# Shaping an antibody interface against a fungal BolA-like protein

The target, a BolA-like protein from fungi: MFRTALRPPGRRWLSVAMDSYEQKIFDKLQAQFEPTKLEVKDVSGGCGSMFAILVESNKFKGIPMIKQHRLVNEVLKDDIAQWHGIQLRTKAA

The starting antibody Fv: VH: QVQLVQSGAEVKKPGASVKVSCKASGYTSTFHFIHWVRQAPGQGLEWMGRIFENGDVTKYAPRLQDRVTMTRDTSTSTVYMELSSLRSEDTAVYYCARDDPSEGGFLVYWGQGTTVTVSS VL: DVVMTQSPLSLPVTLGQPASISCKSSQSLVGRDGKNALNWFQQRPGQSPRRLIYEASNRDSGVPDRFSGSGSGTDFTLKISRVEAEDVGVYYCMQTYQILLTFGQGTRLEIK

The predicted pose of the binder on its target:
Amino acid sequence: MFRTALRPPGRRWLSVAMDSYEQKIFDKLQAQFEPTKLEVKDVSGGCGSMFAILVESNKFKGIPMIKQHRLVNEVLKDDIAQWHGIQLRTKAA
Amino acid sequence: QVQLVQSGAEVKKPGASVKVSCKASGYTSTFHFIHWVRQAPGQGLEWMGRIFENGDVTKYAPRLQDRVTMTRDTSTSTVYMELSSLRSEDTAVYYCARDDPSEGGFLVYWGQGTTVTVSS
Amino acid sequence: DVVMTQSPLSLPVTLGQPASISCKSSQSLVGRDGKNALNWFQQRPGQSPRRLIYEASNRDSGVPDRFSGSGSGTDFTLKISRVEAEDVGVYYCMQTYQILLTFGQGTRLEIK
């Protein structure tokens, strides 16, 4: 099903698709939260990474937004240390 | 609105330590970095380091990394800056300041400052 | 470390006249997003710093439109079109290109 090598080069926006590090962050969150919606984007505001992240998951049901953020931040703790910043949005599915 | 309220003024002797608190209020949605910036009398601003509001994620200025420790109590929305082995040169006003990426990024909200005087 | 150099360090100005403050960085502050990681702060006597300008040219909410920022790369300018008495204080540029933040030395604006 995934035939990315066959995709037309007119998608130079491949550099706009997730890079390998964005994919690592995505895979971490996918495995931990099994989200119904997940977006991970490095929106850089300097030489370090600034990440915009959206996680929508059934695992957030009944959990206050502050605690939803704590769960995500704990998974990403070592990554956040190396980032310029993070914009995190969470939602119960 | 986000407000940062710092602990009161301190007078210390050389060799002591000081721990300054910064409590955030009015915040409802996300966690960001809290920075500490100090200003000696008549001098400019010196960045000391930062701590993430929801995790043990810190970065310190190299000149201070051996003497500064930043910690947090997420349940009270409070961060702390501790500076050890105080010297007269550490006499300054110590500010906390908070990032907000939705408001243009860095050092958007500032505490009122805490005067620390180190006198022999 | 990125070194930020301001000029002048002391700026006496007649009320109602323009003021201009220069800030130069030891390296380019243009991020991967094309934005300049440069901020301007005002510190009135006895007060905490207040951010005026972010990303070199964006004015914060509540900042009078007589304040403007410009420049790119390594050379930046803060302008006040008509200085008012309340503008007395020290102005700082600051880079956020690196996680290790650094400030300029400050420019003391006074009414002469």

The site spans a helical face of the target around Ile66, His69, Asn73 and Ile80, the segment from Trp83 to Gln87, and a glycine-rich loop between Asp42 and Met50. Initially, the heavy chain covers the helical face, the light chain meets the loop, and both reach target His84.

All structures and effects on binding here are computed, reflecting a model's judgment of the interface rather than measurement. Numbering runs sequentially along each chain, not by an antibody scheme. Antibody residues are marked heavy or light, and all others belong to the target. Each round is compared with the template, the best design so far, and its changes are discarded unless they improve on it.

## Round 1

What happens with heavy Gly55Val and heavy Pro101Phe?

Result: Predicted affinity increases greatly, and this becomes the template. In CDR-H2, heavy Val55 rests against Asn73, where glycine had no stable contact. In CDR-H3, heavy Phe101 keeps proline's contact with Gln87 and adds Val43 and Met50. Heavy Asn54 also gains a hydrogen bond to Asn73. Both larger nonpolar side chains probably bury more surface, though their contributions cannot be separated.

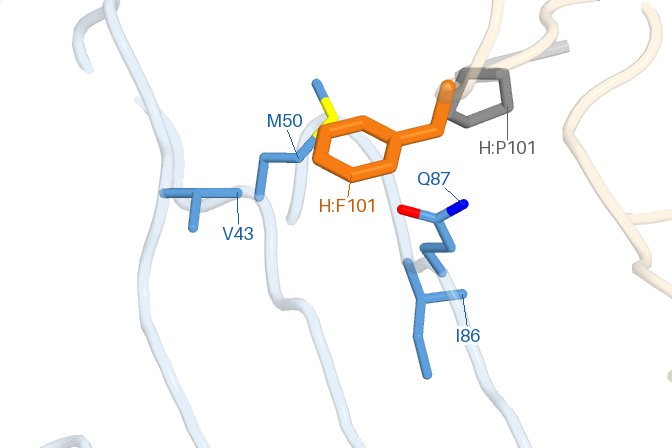
Heavy Pro101Phe, with the old side chain gray, the new one orange, and target Val43, Met50, Ile86 and Gln87 blue. Only one of the repeated predictions is pictured each time, with dashes for its possible hydrogen bonds; the text counts only contacts that most of the models share.

## Round 2

What do heavy Arg50Ser and heavy Val55Tyr do in CDR-H2?

Result: Predicted affinity decreases sharply, and no reliable binding pose emerges. Serine is probably too short to replace heavy Arg50's hydrogen bonds to the backbone of Ala81 and Trp83, while tyrosine may crowd Asn73.

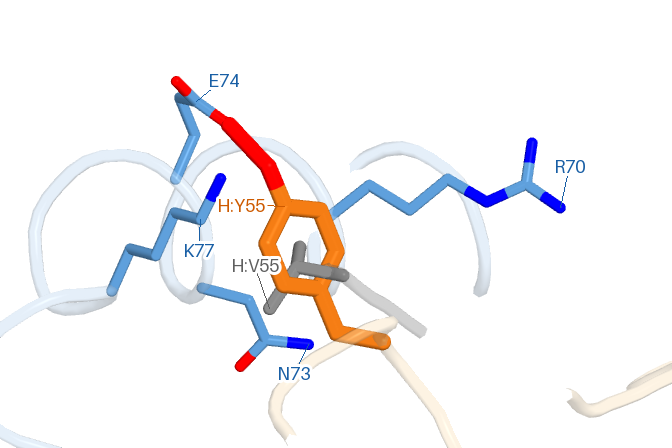
Heavy Val55Tyr with target Arg70, Asn73, Glu74 and Lys77.

## Round 3

How do heavy Phe52Trp and light Tyr97Leu fare?

Result: There is a large decrease in predicted affinity. Heavy Trp52 retains Ile80 and Ile86 but loses Asn73. In CDR-L3, light Leu97 keeps only the Gly46 contact, giving up packing against Cys47 and backbone hydrogen bonds to Cys47 and His84. Shape may matter here as much as hydrophobicity.

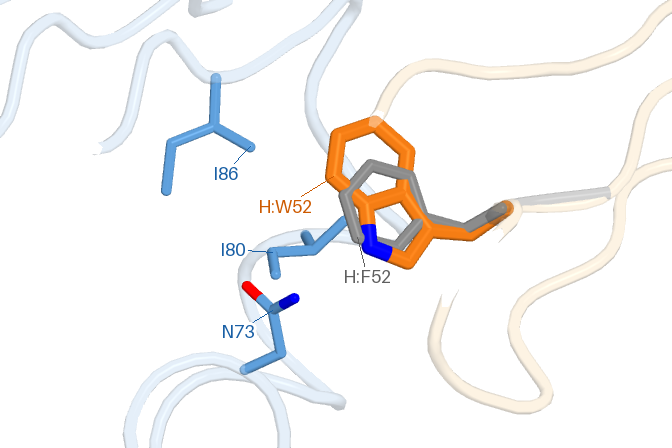
Heavy Phe52Trp with target Asn73, Ile80 and Ile86.

## Round 4

What follows from heavy Ser102His and light Asp33Arg?

Result: Predicted affinity decreases steeply. Both positions were peripheral. Now heavy His102 hydrogen-bonds to Gln87, and light Arg33, in CDR-L1, forms a salt bridge with Glu22 and bonds to the Asp42 backbone. However, light Tyr97 loses its backbone bond with Cys47, which may outweigh these polar gains.

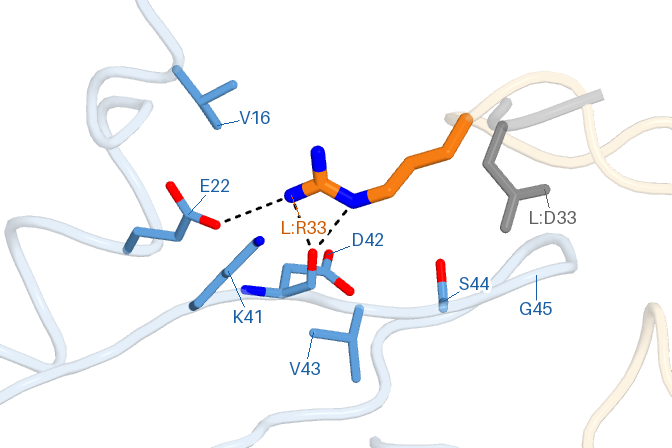
Light Asp33Arg with target Glu22 and Asp42 through Gly45.

## Round 5

What about light Tyr97Phe and light Ile99Asn, both in CDR-L3?

Result: The pair greatly decreases predicted affinity. Light Phe97 only grazes Cys47, without tyrosine's backbone bonds, and polar light Asn99 gives up isoleucine's packing against Gln82 and Trp83. The antibody shifts, forming new backbone bonds with Ile86 and Leu88 that apparently fail to compensate.

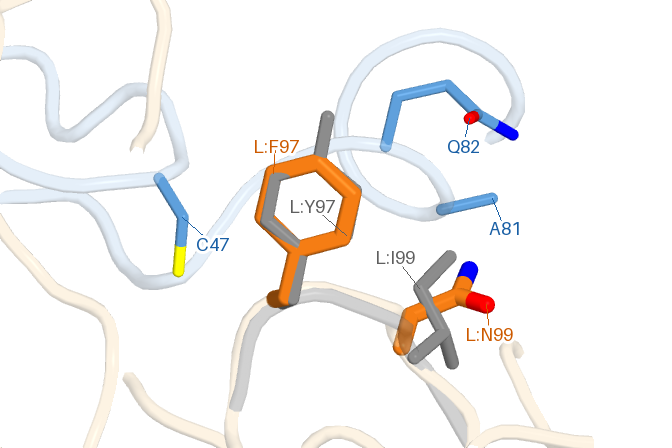
Light Tyr97Phe and light Ile99Asn with target Cys47, Ala81 and Gln82, the old binder overlaid on the new pose.

## Round 6

What is the effect of heavy Phe52Asn and heavy Phe106Pro?

Result: Predicted affinity decreases markedly. Heavy Phe52 lay against Asn73, Ile80 and Ile86, whereas asparagine just brushes Ile80. In CDR-H3, heavy Pro106 loses phenylalanine's contacts with Met50 and His84. Removing both rings probably leaves the interface underfilled.

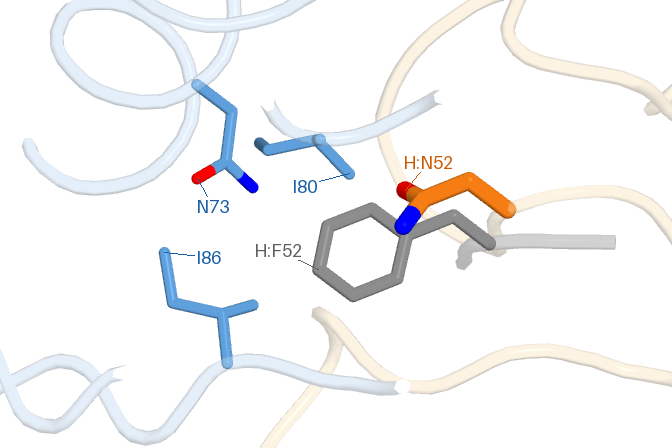
Heavy Phe52Asn with target Asn73, Ile80 and Ile86.

## Round 7

How does the template respond to heavy Phe106Met and light Arg32Asp?

Result: Its predicted affinity decreases. Heavy Met106 reaches His84 but no longer Met50, and light position 32 has no lasting contact before or after. Light Tyr97 also loses its bonds to Cys47 and His84, so part of the cost may be indirect.

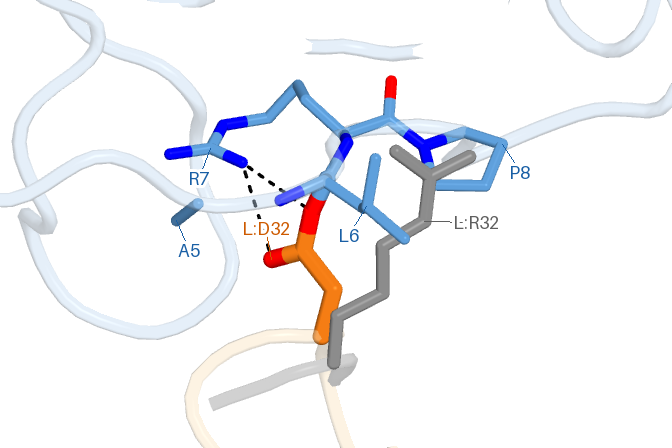
Light Arg32Asp with target Ala5 through Pro8, the old binder overlaid on the new pose.

## Round 8

What comes of heavy Ser29Trp and heavy Asn54Met?

Result: A decrease in predicted affinity follows. In CDR-H1, heavy Ser29 skimmed Met65 and His69, but tryptophan finds no stable partner. Heavy Met54 lies against Arg70 and Asn73 without asparagine's hydrogen bonds to them, perhaps a poor trade beside polar residues.

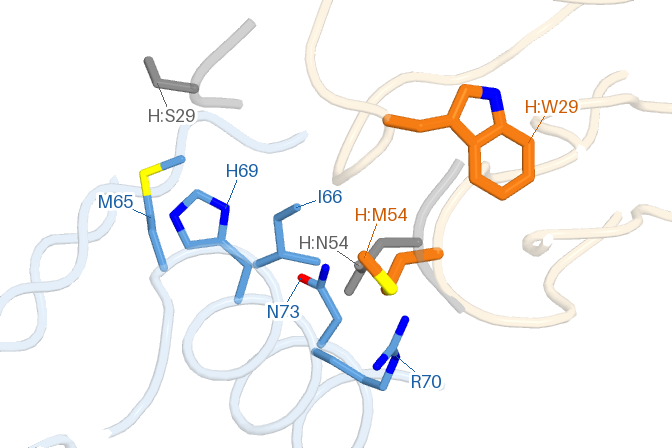
Heavy Asn54Met and heavy Ser29Trp with target Met65, Ile66, His69, Arg70 and Asn73.

## Round 9

What if heavy Phe106Pro is paired with light Val30Leu?

Result: Predicted affinity decreases. Heavy Pro106 again loses Met50 and His84, light Leu30 loses valine's faint contact with Gly45, and light Tyr97's backbone bond with Cys47 disappears. Heavy Phe101 now reaches His84, possibly cushioning the loss.

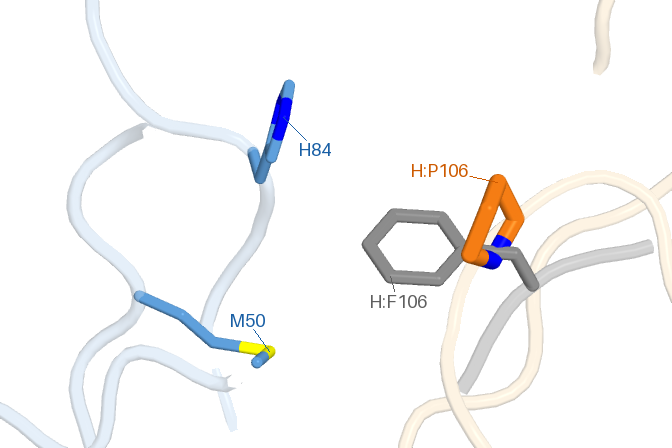
Heavy Phe106Pro with target Met50 and His84.

## Round 10

What do light Asp33Ser and light Tyr97Ser bring?

Result: They bring a large decrease in predicted affinity. Light Ser33 gains a hydrogen bond to the Gly45 backbone, but light Ser97 scarcely reaches Cys47 and lacks tyrosine's backbone bonds. Since leucine and phenylalanine variants also lose those bonds, tyrosine may help position its own backbone.

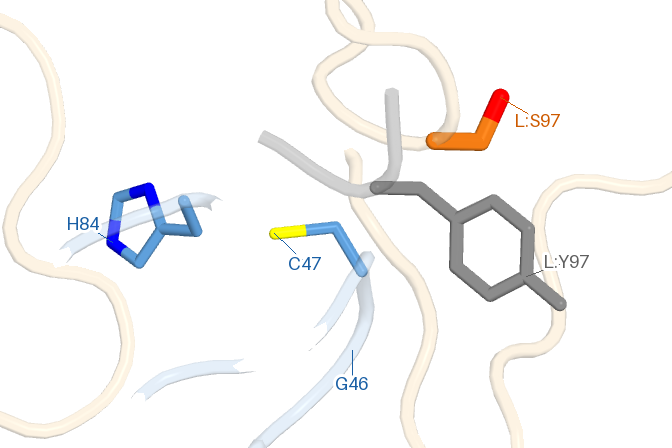
Light Tyr97Ser with target Gly46, Cys47 and His84.

## Round 11

How do heavy Asn54Leu and heavy Val57Ile fare in CDR-H2?

Result: Predicted affinity increases, and both changes join the template. Heavy Leu54 exchanges hydrogen bonds with Arg70 and Asn73 for packing against Ile66 and His69, a less polar patch that methionine did not engage in round 8. Heavy Ile57 keeps valine's contacts with Lys77, Ile80 and Ala81, perhaps filling the space better. Either change could supply the gain, which comes despite heavy Phe52 losing Ile80.

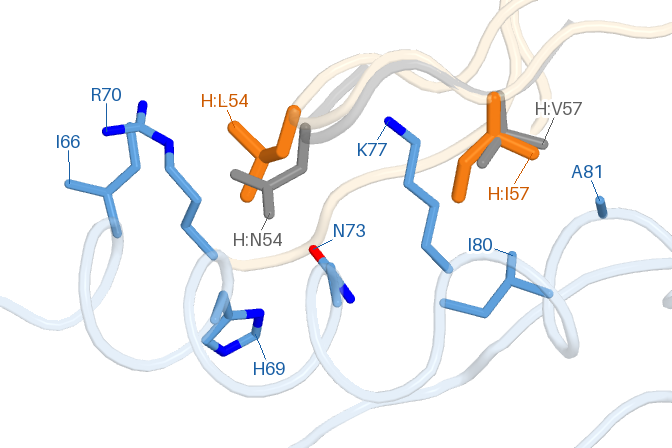
Heavy Asn54Leu and heavy Val57Ile with target Ile66, His69, Lys77, Ile80 and Ala81.

## Round 12

What happens with heavy Phe31Asn and light Lys35Arg?

Result: Together they decrease predicted affinity. In CDR-H1, heavy Asn31 hydrogen-bonds to His69 and Asn73 and touches Leu88, replacing aromatic packing against Ile66 and His69. Light Arg35 meets Gly45 more fully than lysine did. The new bonds may not repay the lost nonpolar cover.

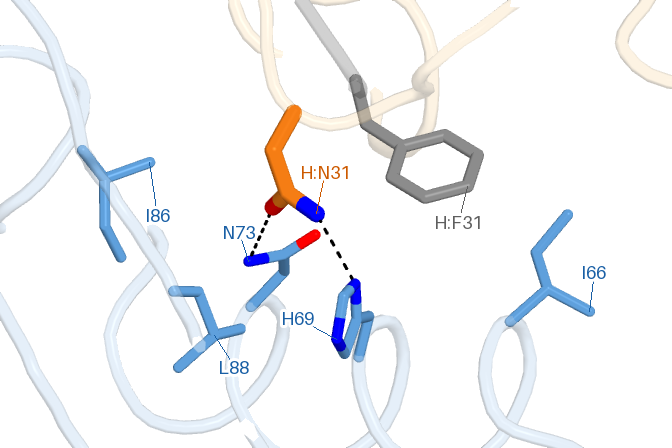
Heavy Phe31Asn with target Ile66, His69, Asn73 and Leu88.

## Round 13

What is the effect of light Gly31Ser and light Ile99Tyr?

Result: Predicted affinity decreases sharply, and the antibody cannot be placed with confidence. In the template, light Gly31 skirts Gly45 and Gly46, and light Ile99 sits against Gln82 and Trp83. Larger residues might crowd either spot.

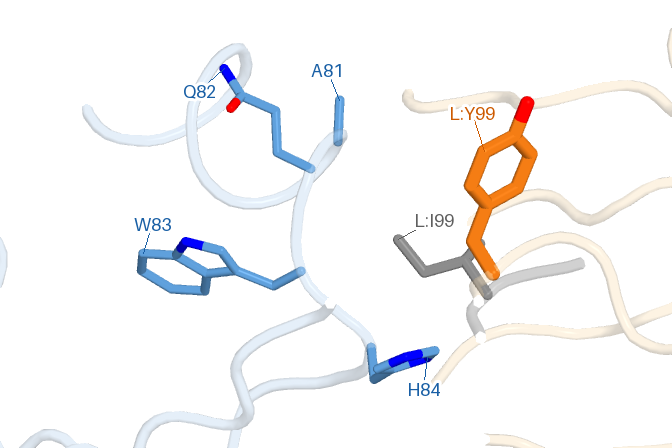
Light Ile99Tyr with target Ala81 through His84.

## Round 14

What about heavy Val55Gly and light Asp33Gly?

Result: The decrease in predicted affinity is large. Heavy Val55 covered Asn73 and Glu74, whereas glycine hardly reaches Asn73. Light Gly33 loses aspartate's faint loop contacts. The pose moves and heavy Leu54 leaves Ile66, plausibly reflecting reduced packing and more flexible loops.

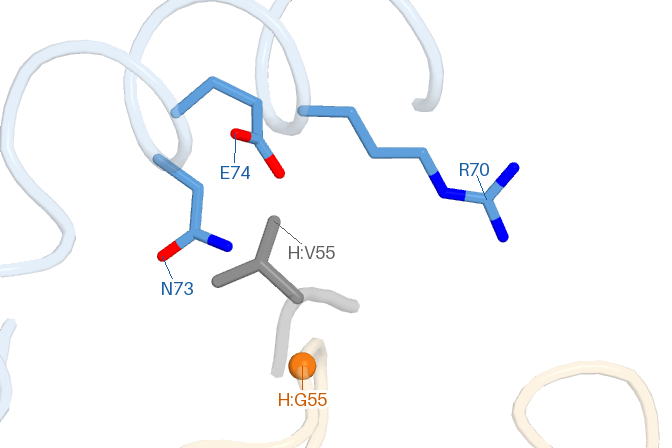
Heavy Val55Gly with target Arg70, Asn73 and Glu74.

## Round 15

What follows from light Gly31Tyr and light Gln98Leu?

Result: Predicted affinity decreases. Light Tyr31 brushes Cys47 and Met50 instead of Gly45 and Gly46, while light Leu98 still grazes His84 but no longer Cys47. These marginal contacts do not explain the result.

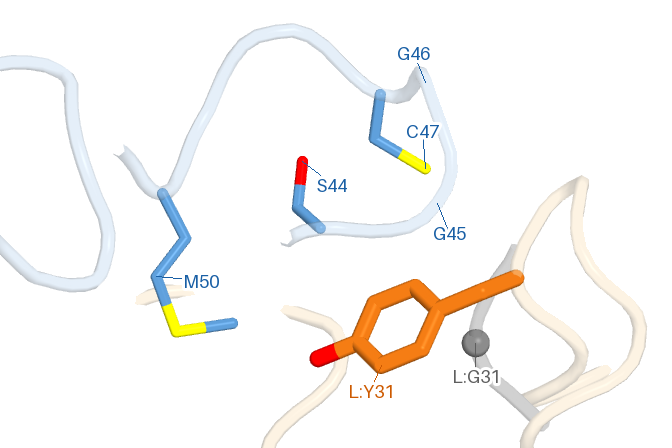
Light Gly31Tyr with target Ser44 through Cys47 and Met50.

## Round 16

What do heavy Phe106Asp and light Asp33Pro do?

Result: They greatly decrease predicted affinity and leave the pose uncertain. A charge replaces the ring that lay against His84, and proline may distort CDR-L1 beside Val43 through Gly45. Either could be responsible.

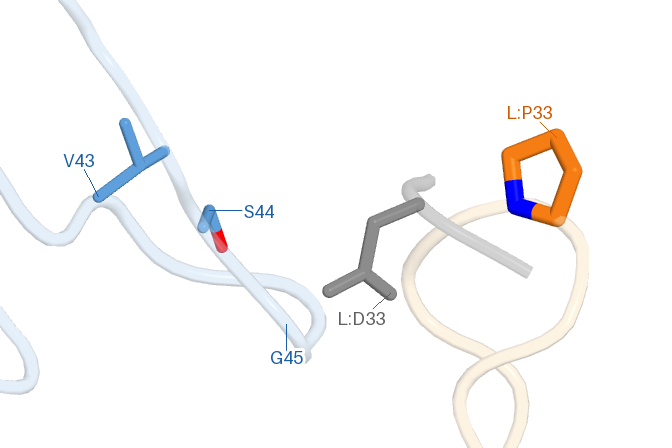
Light Asp33Pro with target Val43, Ser44 and Gly45, the variant overlaid on the earlier design's pose.

## Round 17

What comes of heavy Ile57Tyr and light Ile99Met?

Result: Predicted affinity decreases steeply, with no dependable model of the complex. Heavy Ile57 fitted against Lys77, Ile80 and Ala81, and light Ile99 against Gln82 and Trp83. These surfaces may prefer compact, branched side chains to longer ones.

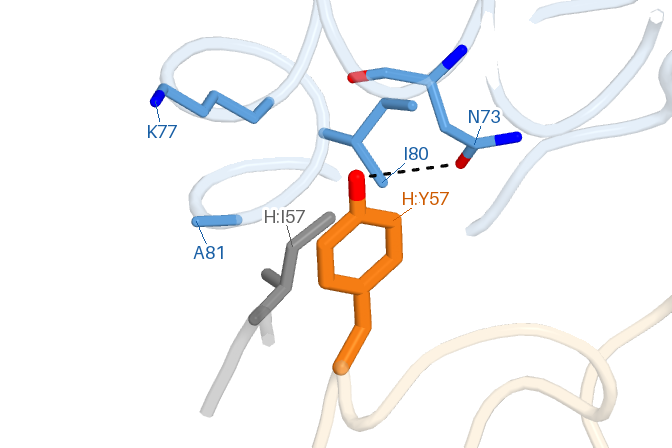
Heavy Ile57Tyr with target Asn73, Lys77, Ile80 and Ala81.

## Round 18

How does the template respond to heavy Ile57Lys and light Asp33Tyr?

Result: Its predicted affinity decreases greatly. Heavy Lys57 loses Ile80 and Ala81, touching only the like-charged Lys77. The once peripheral light position 33 now hydrogen-bonds to Asp19 and Glu22 and covers Gly45 and Gly46. But the antibody shifts, pulling heavy Leu54 off Ile66 and heavy Val55 off Asn73 and Glu74, probably the greater cost.

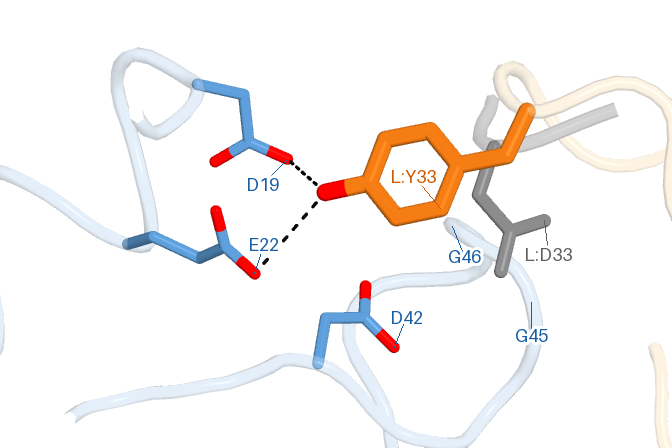
Light Asp33Tyr with target Asp19, Glu22, Gly45 and Gly46, the old binder overlaid on the new pose.

## Which design comes out best?

The round 11 template does, carrying heavy Asn54Leu, heavy Gly55Val, heavy Val57Ile and heavy Pro101Phe. Its predicted affinity is far above the starting design's, and its interface is modelled with moderate confidence.

Its sequence: VH: QVQLVQSGAEVKKPGASVKVSCKASGYTSTFHFIHWVRQAPGQGLEWMGRIFELVDITKYAPRLQDRVTMTRDTSTSTVYMELSSLRSEDTAVYYCARDDFSEGGFLVYWGQGTTVTVSS VL: DVVMTQSPLSLPVTLGQPASISCKSSQSLVGRDGKNALNWFQQRPGQSPRRLIYEASNRDSGVPDRFSGSGSGTDFTLKISRVEAEDVGVYYCMQTYQILLTFGQGTRLEIK

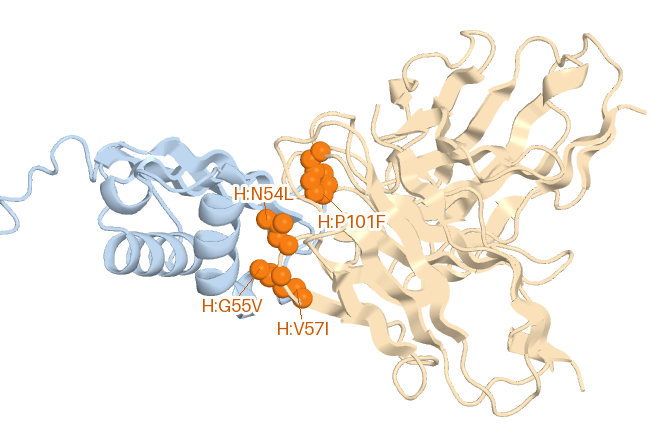
The whole final complex, with the target pale blue, the binder pale orange and side chains that differ from the start as orange spheres.

## What does this target want from a binder?

Because changes come in pairs, preferences at single positions are inferences. On the helical face, the predictions favor fitted nonpolar packing: heavy Phe31 and heavy Leu54 over Ile66 and His69, heavy Phe52 against Asn73 and Ile86, heavy Val55 beside Asn73 and Glu74, and heavy Ile57 against Lys77, Ile80 and Ala81.

Around Met50 and His84, they favor the aromatic rings of heavy Phe101 and heavy Phe106, with branched light Ile99 against Gln82 and Trp83. The hydrogen bonds that seem most worth keeping involve backbone: heavy Arg50 reaches the main chain of Ala81, Trp83 and His84, and light Tyr97's own backbone bonds to Cys47 and His84.

The predictions argue against removing these rings, replacing light Tyr97 or the lightly engaged light Asp33, and putting long or bulky side chains at heavy 55, heavy 57 or light 99. They also disfavor new polar contacts at the rim that come at the expense of central packing or backbone bonds.